# Substitutions in a nanobody designed against SETD9

The starting design was a 119-residue nanobody (VHH) that sat across a loop and neighbouring helices of human SET domain-containing protein 9 (SETD9). All structures and binding outcomes described here were predicted by computation, and none was measured in an assay.

Target sequence: MPGRLLRGLWQRWRRYKYRFVPWIALNLSHNPRTLRYVPEESKDKVISDEDVLGTLLKVFQALFLNDFNKQSEILSMLPESVKSKYQDLLAVEHQGVKLLENRHQQQSTFKPEEILYKTLGFSVAQATSSLISAGKGVFVTKGLVPKGAVVSMYPGTVYQKYEPIFFQSIGNPFIFRCLDGVLIDGNDKGISKVVYRSCNGRDRLGPLKMSDSTWLTSEIHNPLAVGQYVNNCSNDRAANVCYQEFDVPAVFPIELKQYLPNIAYSYDKQSPLRCVVLVALRDINQGEELFSNYYTIVS

Starting nanobody: QVQLQESGGGLVQPGGSLRLSCAASGFRFSIHVMNWVRQAPEKGLEWVSAITSRGGDTYYKDSVKGRFTVSRDNAKNTLYLQMNSLKPEDAAQYYCAKTTSASSRFDYRGQGTQVTVSS

The predicted pose of the binder on its target:
Amino acid sequence: MPGRLLRGLWQRWRRYKYRFVPWIALNLSHNPRTLRYVPEESKDKVISDEDVLGTLLKVFQALFLNDFNKQSEILSMLPESVKSKYQDLLAVEHQGVKLLENRHQQQSTFKPEEILYKTLGFSVAQATSSLISAGKGVFVTKGLVPKGAVVSMYPGTVYQKYEPIFFQSIGNPFIFRCLDGVLIDGNDKGISKVVYRSCNGRDRLGPLKMSDSTWLTSEIHNPLAVGQYVNNCSNDRAANVCYQEFDVPAVFPIELKQYLPNIAYSYDKQSPLRCVVLVALRDINQGEELFSNYYTIVS
Amino acid sequence: QVQLQESGGGLVQPGGSLRLSCAASGFRFSIHVMNWVRQAPEKGLEWVSAITSRGGDTYYKDSVKGRFTVSRDNAKNTLYLQMNSLKPEDAAQYYCAKTTSASSRFDYRGQGTQVTVSS
Repeated sequence: MPGRLLRGLWQRWRRYKYRFVPWIALNLSHNPRTLRYVPEESKDKVISDEDVLGTLLKVFQALFLNDFNKQSEILSMLPESVKSKYQDLLAVEHQGVKLLENRHQQQSTFKPEEILYKTLGFSVAQATSSLISAGKGVFVTKGLVPKGAVVSMYPGTVYQKYEPIFFQSIGNPFIFRCLDGVLIDGNDKGISKVVYRSCNGRDRLGPLKMSDSTWLTSEIHNPLAVGQYVNNCSNDRAANVCYQEFDVPAVFPIELKQYLPNIAYSYDKQSPLRCVVLVALRDINQGEELFSNYYTIVS
Repeated sequence: QVQLQESGGGLVQPGGSLRLSCAASGFRFSIHVMNWVRQAPEKGLEWVSAITSRGGDTYYKDSVKGRFTVSRDNAKNTLYLQMNSLKPEDAAQYYCAKTTSASSRFDYRGQGTQVTVSS
């Protein structure tokens, strides 16, 4: 047999098989670490789940309060235990309406990136990558990102280990594979976009969205939800972030779920919602591009 | 095709009760959050109640809490709204609804059923 020809075809198949074979067929193989580097001393996490949760709650709370006037309908449908957390702000809103009658109604709402900066001391955004031919990247636009900070989130529809991911997996470079085989489809176009929106509509509780869909648009309400555009590290660009998996706890505030850039494909409530955050491996200066140590199957 | 058919409306006196039903077909009813919405004359759609896909959690507009009870029977693909202690302000066309992935709330709803509360 001409070994060189067959080896070349086999290597092309190994390189591109994920573009042509549904992820469910490949996900039956138990290989939790083949596509991802994890530091030797790590148990797959750089910071604690409590630190991740605390950061997300802080940012999401600030986003919620920034547009509090629009949140009153959501609060009116929720239990008194939730509403009581905002009782002082609801009283000020009532007084603020009276005050606005006596002055220009200046909406003090800030852009989401400004809220991020005020909350965490830095801001990030997508822009053209510094890598030739890489397309979009993610940059620190303002402030300094300290080592161990949550910098971004990987958005998308979450598929459990045995759930089907068929046509949306074909030629899709935005599929993130978790260590246990959970998949996140971060593609903001095509079938992936339609599936995410369908799941968001499926779970919507009247005025309350159970996930953020604005990462699919040009006007992102959760400024962390740009992680699908973080490029892989290379010989010329060392990684400055890593991916960290996080399961959303049952106690997560229902009124803040509208900012989670992830939604489960299945309606099965037996598993917690998987999210993936990006965590700084070192201090990252203003103007730097983010690079991850995650190896993409599609190149 | 998504099909929703409401029934059970009618004329009641203040303080009376009605039970609305909504038969669903053309989609997987058991996996969707379902909503009741209502529209009074010359008013927009008003959200009334929601129930999660398994029926474990229910949500109500403040003005109907304690008086209305939403429920579902996933085996029969049917959504219910038990309305007690009805008030004149509850008079409206009632719809069962679900939200699409698109932009508008409650894009899919049935023809509705009229609830009239006599004064």

Numbering is sequential along each chain and follows no antibody scheme. The interface centred on target residues G201 to P207. Binder V33 in CDR1 formed a backbone-to-backbone hydrogen bond with target R202, while binder N35, W47, A50 and T99 gathered around the same stretch. Binder Y59, D62 and K65 reached a second target patch, comprising S76, M77, L78 and K83. Each trial was compared with the parent sequence, meaning the best design up to that point.

## 1. V33I

V33I in CDR1 ranked far lower than the parent sequence and was not retained. Besides its backbone bond, valine had rested against target D203, R204 and L205. With isoleucine, the nanobody could not be placed reliably. The added methyl group may have fitted this surface poorly.

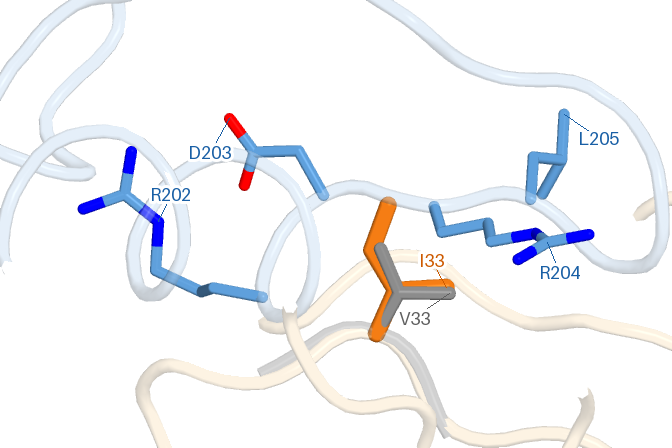
V33I is shown with target R202 to L205, with the old side chain in gray, the new one in orange and target residues in blue. Dashes in these pictures mark polar contacts in a single prediction; the discussion ignores those that don't recur across predictions.

## 2. A50L

A50L in CDR2 was predicted to be severely damaging, and alanine stayed. Its methyl group had lain against target L205, whereas the variant had no dependable binding position. Leucine may have needed more room than the target loop allowed.

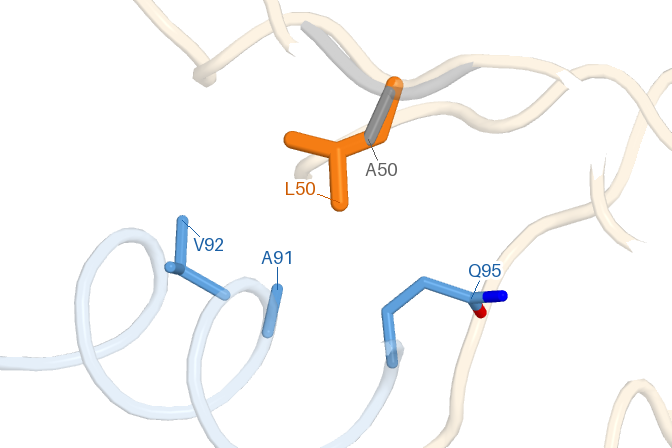
A50L is shown with target A91, V92 and Q95, with the old binder superimposed on the new pose.

## 3. V33L

The V33L variant ranked far lower and was discarded. Valine's packing along target D203 to L205 gave way to an uncertain pose. Since leucine is also nonpolar, hydrophobicity alone appeared insufficient here.

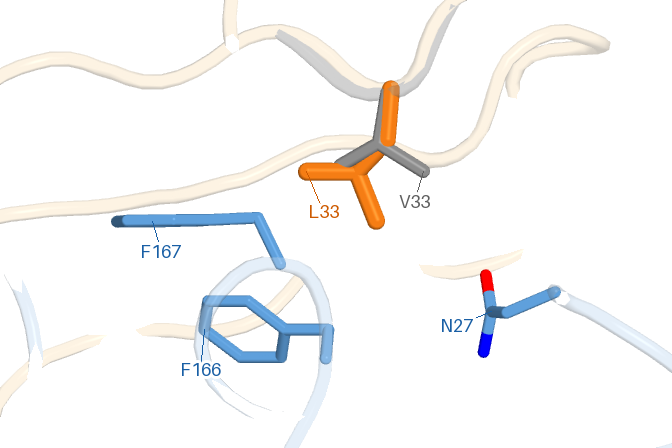
V33L appears with target N27, F166 and F167, with the old binder overlaid on the new pose.

## 4. N35S

Substitution N35S in CDR1 was predicted to be highly damaging and was dropped. Asparagine had hydrogen-bonded to the backbone of target G206, and no reliable complex emerged with serine. The shorter side chain probably could not span that distance.

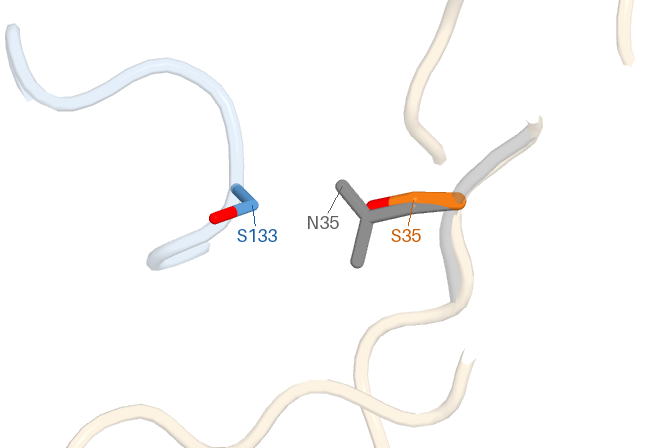
N35S is drawn with target S133, with the old binder laid over the new pose.

## 5. T99Y

T99Y in CDR3 ranked higher and entered the parent sequence. Tyrosine kept threonine's contacts with target G201 and R204, and also reached G206, packing against it and hydrogen-bonding to its backbone. Binder F106 lost contact with that glycine, while binder R105 no longer lay near the like-charged target R204. Both the added bond and reduced repulsion may have helped.

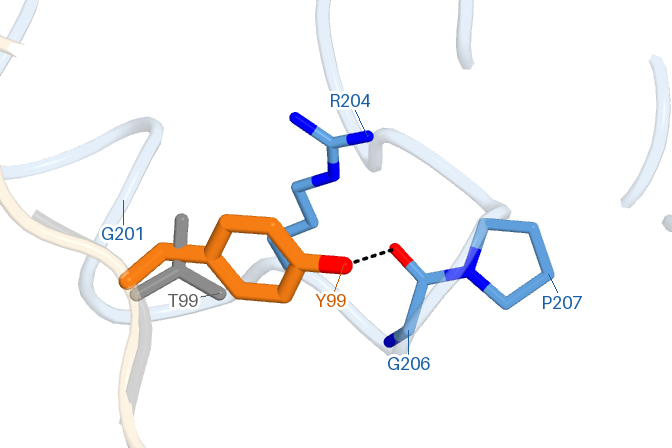
T99Y is shown beside target G201, R204, G206 and P207.

## 6. R54K, A102Y and S103Y

Together, R54K in CDR2 and A102Y and S103Y in CDR3 ranked lower, so none was kept. Binder R54 had formed a salt bridge with target D268, whereas lysine only grazed target K269. Binder Y102 packed against target R197, which alanine had scarcely reached. Unlike the serine it replaced, Y103 lay against target K209, S213 and T214 and hydrogen-bonded to the latter two.

Elsewhere, binder I31, Y59 and K65 lost interactions with target Y267, I254 and L78, respectively. The new contacts may have come at the expense of the established fit, although no single substitution could be blamed.

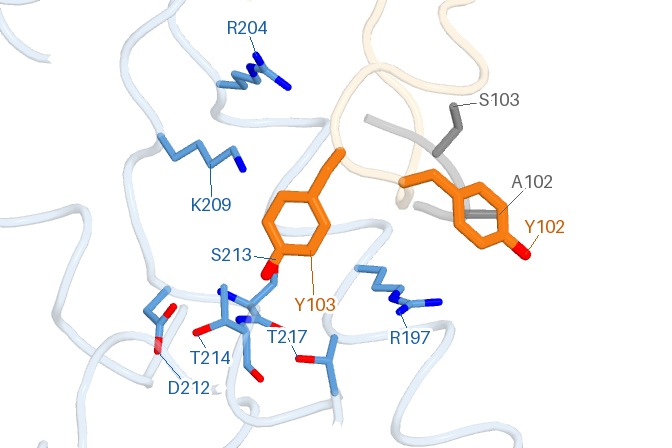
S103Y and A102Y appear with target residues including R197, K209, S213 and T214, with the old binder superimposed on the new pose.

## 7. R28A and A102W

R28A in CDR1 with A102W in CDR3 was predicted to be tolerated, ranking about level with the parent sequence, which stayed unchanged. The old residues had only brushed target Y267 and R197, and neither replacement made a steady contact. Binder Y99 and S104 gained hydrogen bonds to target R204, while binder K65 lost its bond to target L78. These and other shifts may have offset one another.

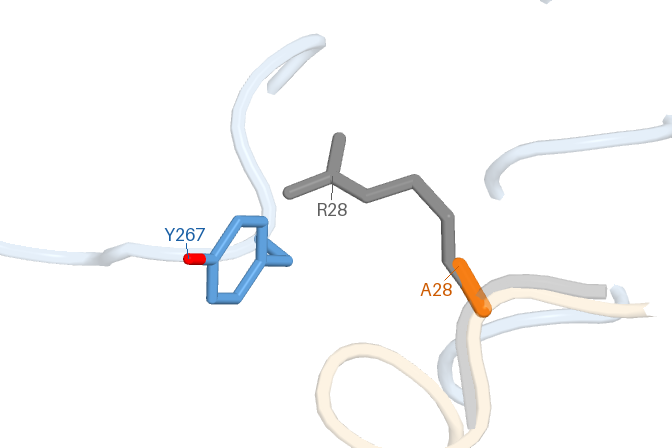
R28A is shown with target Y267.

## 8. H32Q, R54S and A102D

H32Q, R54S and A102D, one in each CDR, were jointly predicted to be advantageous and were carried forward. Binder H32 had packed against target R202, whereas glutamine only skimmed G201 and R202. Serine gave up the salt bridge to target D268, and aspartate made no consistent contact in place of alanine's marginal one with target R197. The contacts did not explain the gain, although a less positive binder might suit this arginine-rich site.

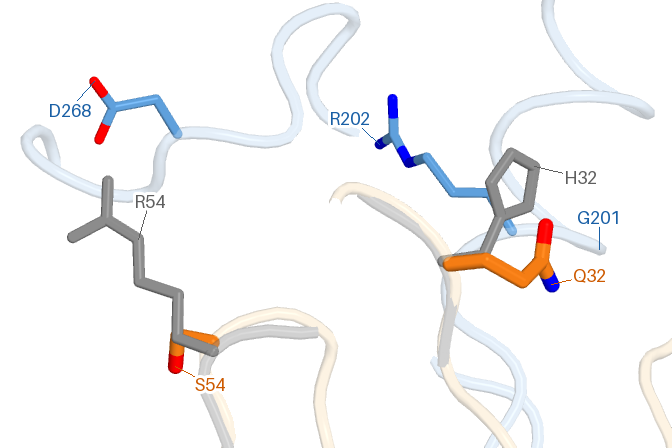
H32Q and R54S are drawn with target G201, R202 and D268.

## 9. S54R, Y99K and D102A

Combining Y99K with the reversions S54R and D102A gave a variant that ranked far lower and was discarded. It had no trustworthy pose. Of the replaced residues, only Y99 had steadily engaged the target, so losing its ring and placing a positive charge near target R204 was a plausible cause. The trial did not isolate that effect.

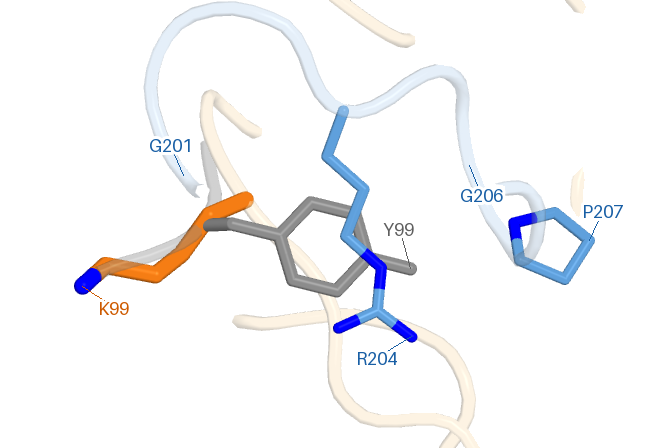
Y99K is shown with target G201, R204, G206 and P207.

## 10. Y99E

Y99E ranked lower, and tyrosine remained. Glutamate still packed against target G201 and R204 and added a salt bridge to the latter, but lost both the packing and the hydrogen bond at G206. Binder A50 also lost contact with target L205. Charge pairing apparently could not replace tyrosine's fit against the loop.

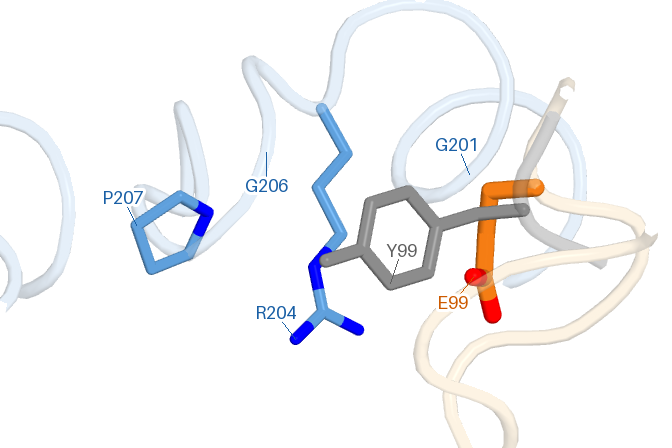
Y99E appears beside target G201, R204, G206 and P207.

## 11. S104D

S104D in CDR3 was predicted to be advantageous and joined the parent sequence. Aspartate, like serine, made only glancing contact with target R204. However, nearby binder D102 now packed against target N200 and S213 and hydrogen-bonded to S213. The benefit may have been indirect, through a repositioned CDR3 or greater attraction to the basic target surface.

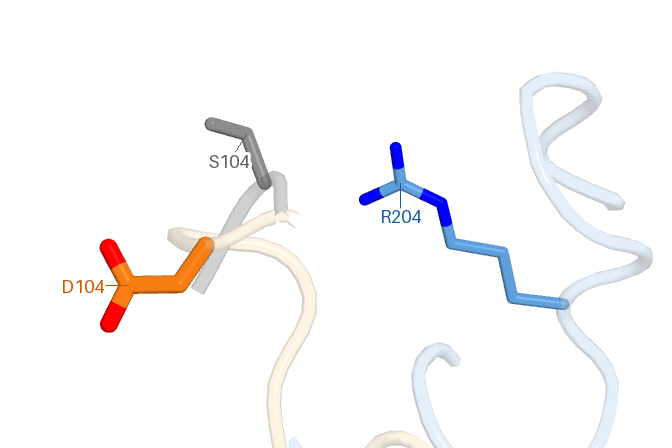
S104D is shown with target R204.

## 12. V33F

V33F was predicted to be tolerated, with essentially no change in rank, so the parent sequence kept valine. Phenylalanine preserved the backbone bond to target R202 and the packing along D203 to L205, though it no longer packed against R202. Binder T52 and Y59 gained contacts with target L205 and L208, respectively. Size alone therefore seemed not to explain the isoleucine and leucine results. A flat ring may fit where those branched chains did not, or the intervening substitutions may have made the position more forgiving.

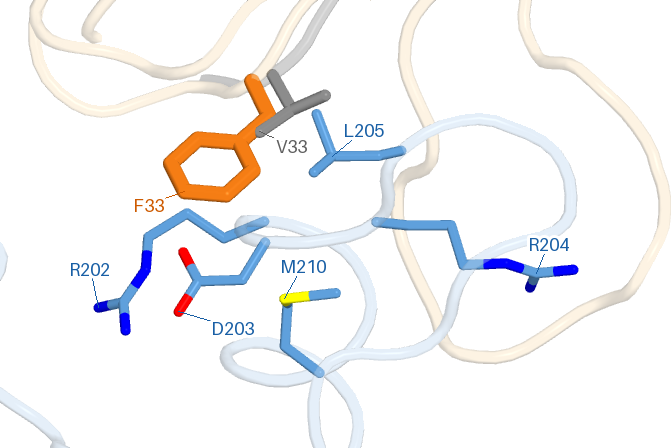
V33F is drawn with target R202 to L205 and M210.

## 13. Y59W, Y99I and D104W

Y59W in CDR2 with Y99I and D104W in CDR3 ranked far lower, and all were dropped. Binder Y59 had lain against target M77, L205 and I254, binder Y99 had bonded to target G206, and binder D104 had brushed target R204. The variant could not be positioned with confidence. Isoleucine's lack of a hydroxyl, tryptophan's bulk or the lost negative charge could each have contributed.

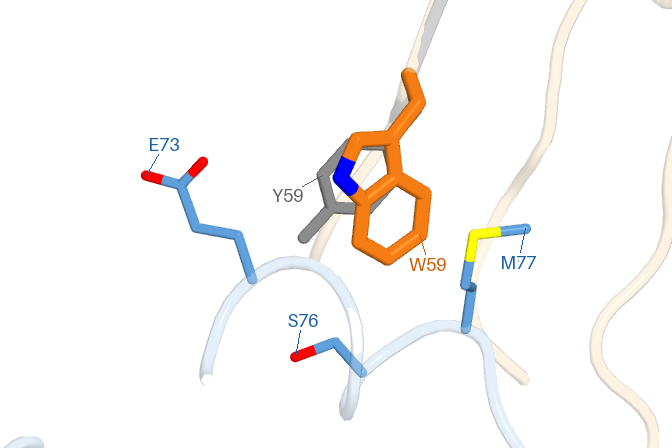
Y59W appears with target E73, S76 and M77, with the old binder overlaid on the new pose.

## 14. Y99E

Repeated in the parent sequence containing D104, Y99E was again predicted to be damaging and was not kept. Glutamate once more traded the interactions with target G206 for a salt bridge to R204, and binder V33 lost packing against target R202 and R204. The recurrence supported a role for tyrosine's contact with the target backbone.

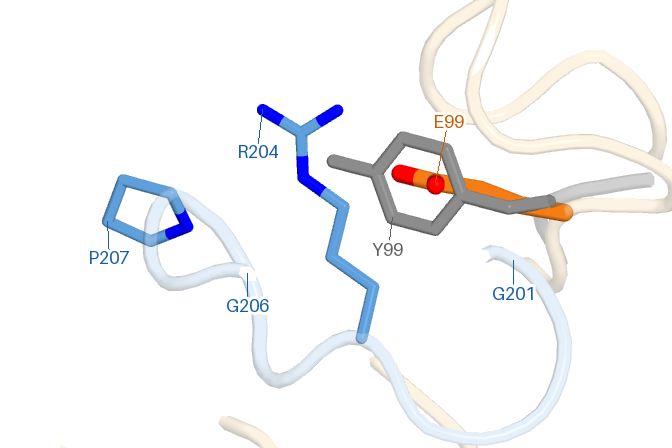
Y99E is shown among target G201, R204, G206 and P207.

## The resulting design and the target's preferences

The best design came from trial 11 and carried H32Q, R54S, T99Y, A102D and S104D. It ranked far higher than the start, and its interface was predicted with confidence.

Final nanobody: QVQLQESGGGLVQPGGSLRLSCAASGFRFSIQVMNWVRQAPEKGLEWVSAITSSGGDTYYKDSVKGRFTVSRDNAKNTLYLQMNSLKPEDAAQYYCAKYTSDSDRFDYRGQGTQVTVSS

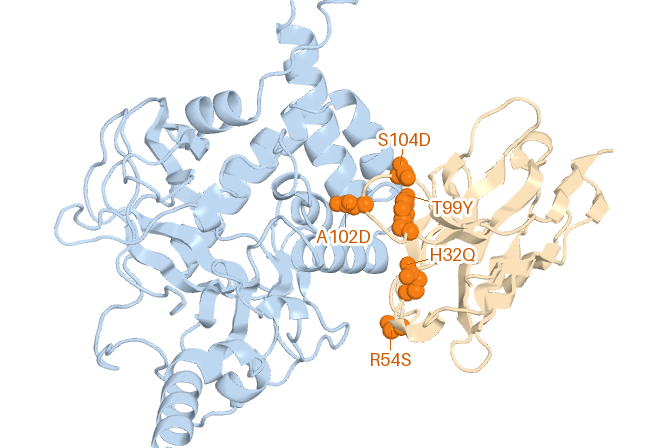
The whole final complex is shown with the target in pale blue, the binder in pale orange and side chains that differ from the start as orange spheres.

The predictions favored a binder that closely followed target G201 to P207 and hydrogen-bonded to its backbone. Those bonds came from the main chain of binder residue 33, asparagine at 35 and tyrosine at 99. Valine suited position 33, with phenylalanine tolerated in the final sequence, and a small alanine suited position 50. The aromatic binder residues W47 and Y59 covered nonpolar surface around target M77, although neither was tested alone.

Acidic residues at binder positions 102 and 104 also appeared favorable, with only D104 tested in isolation. In the final model, binder D102 formed a salt bridge with target R197. The predictions argued against isoleucine or leucine at 33, serine at 35, leucine at 50 and giving up tyrosine at 99, even in exchange for a salt bridge.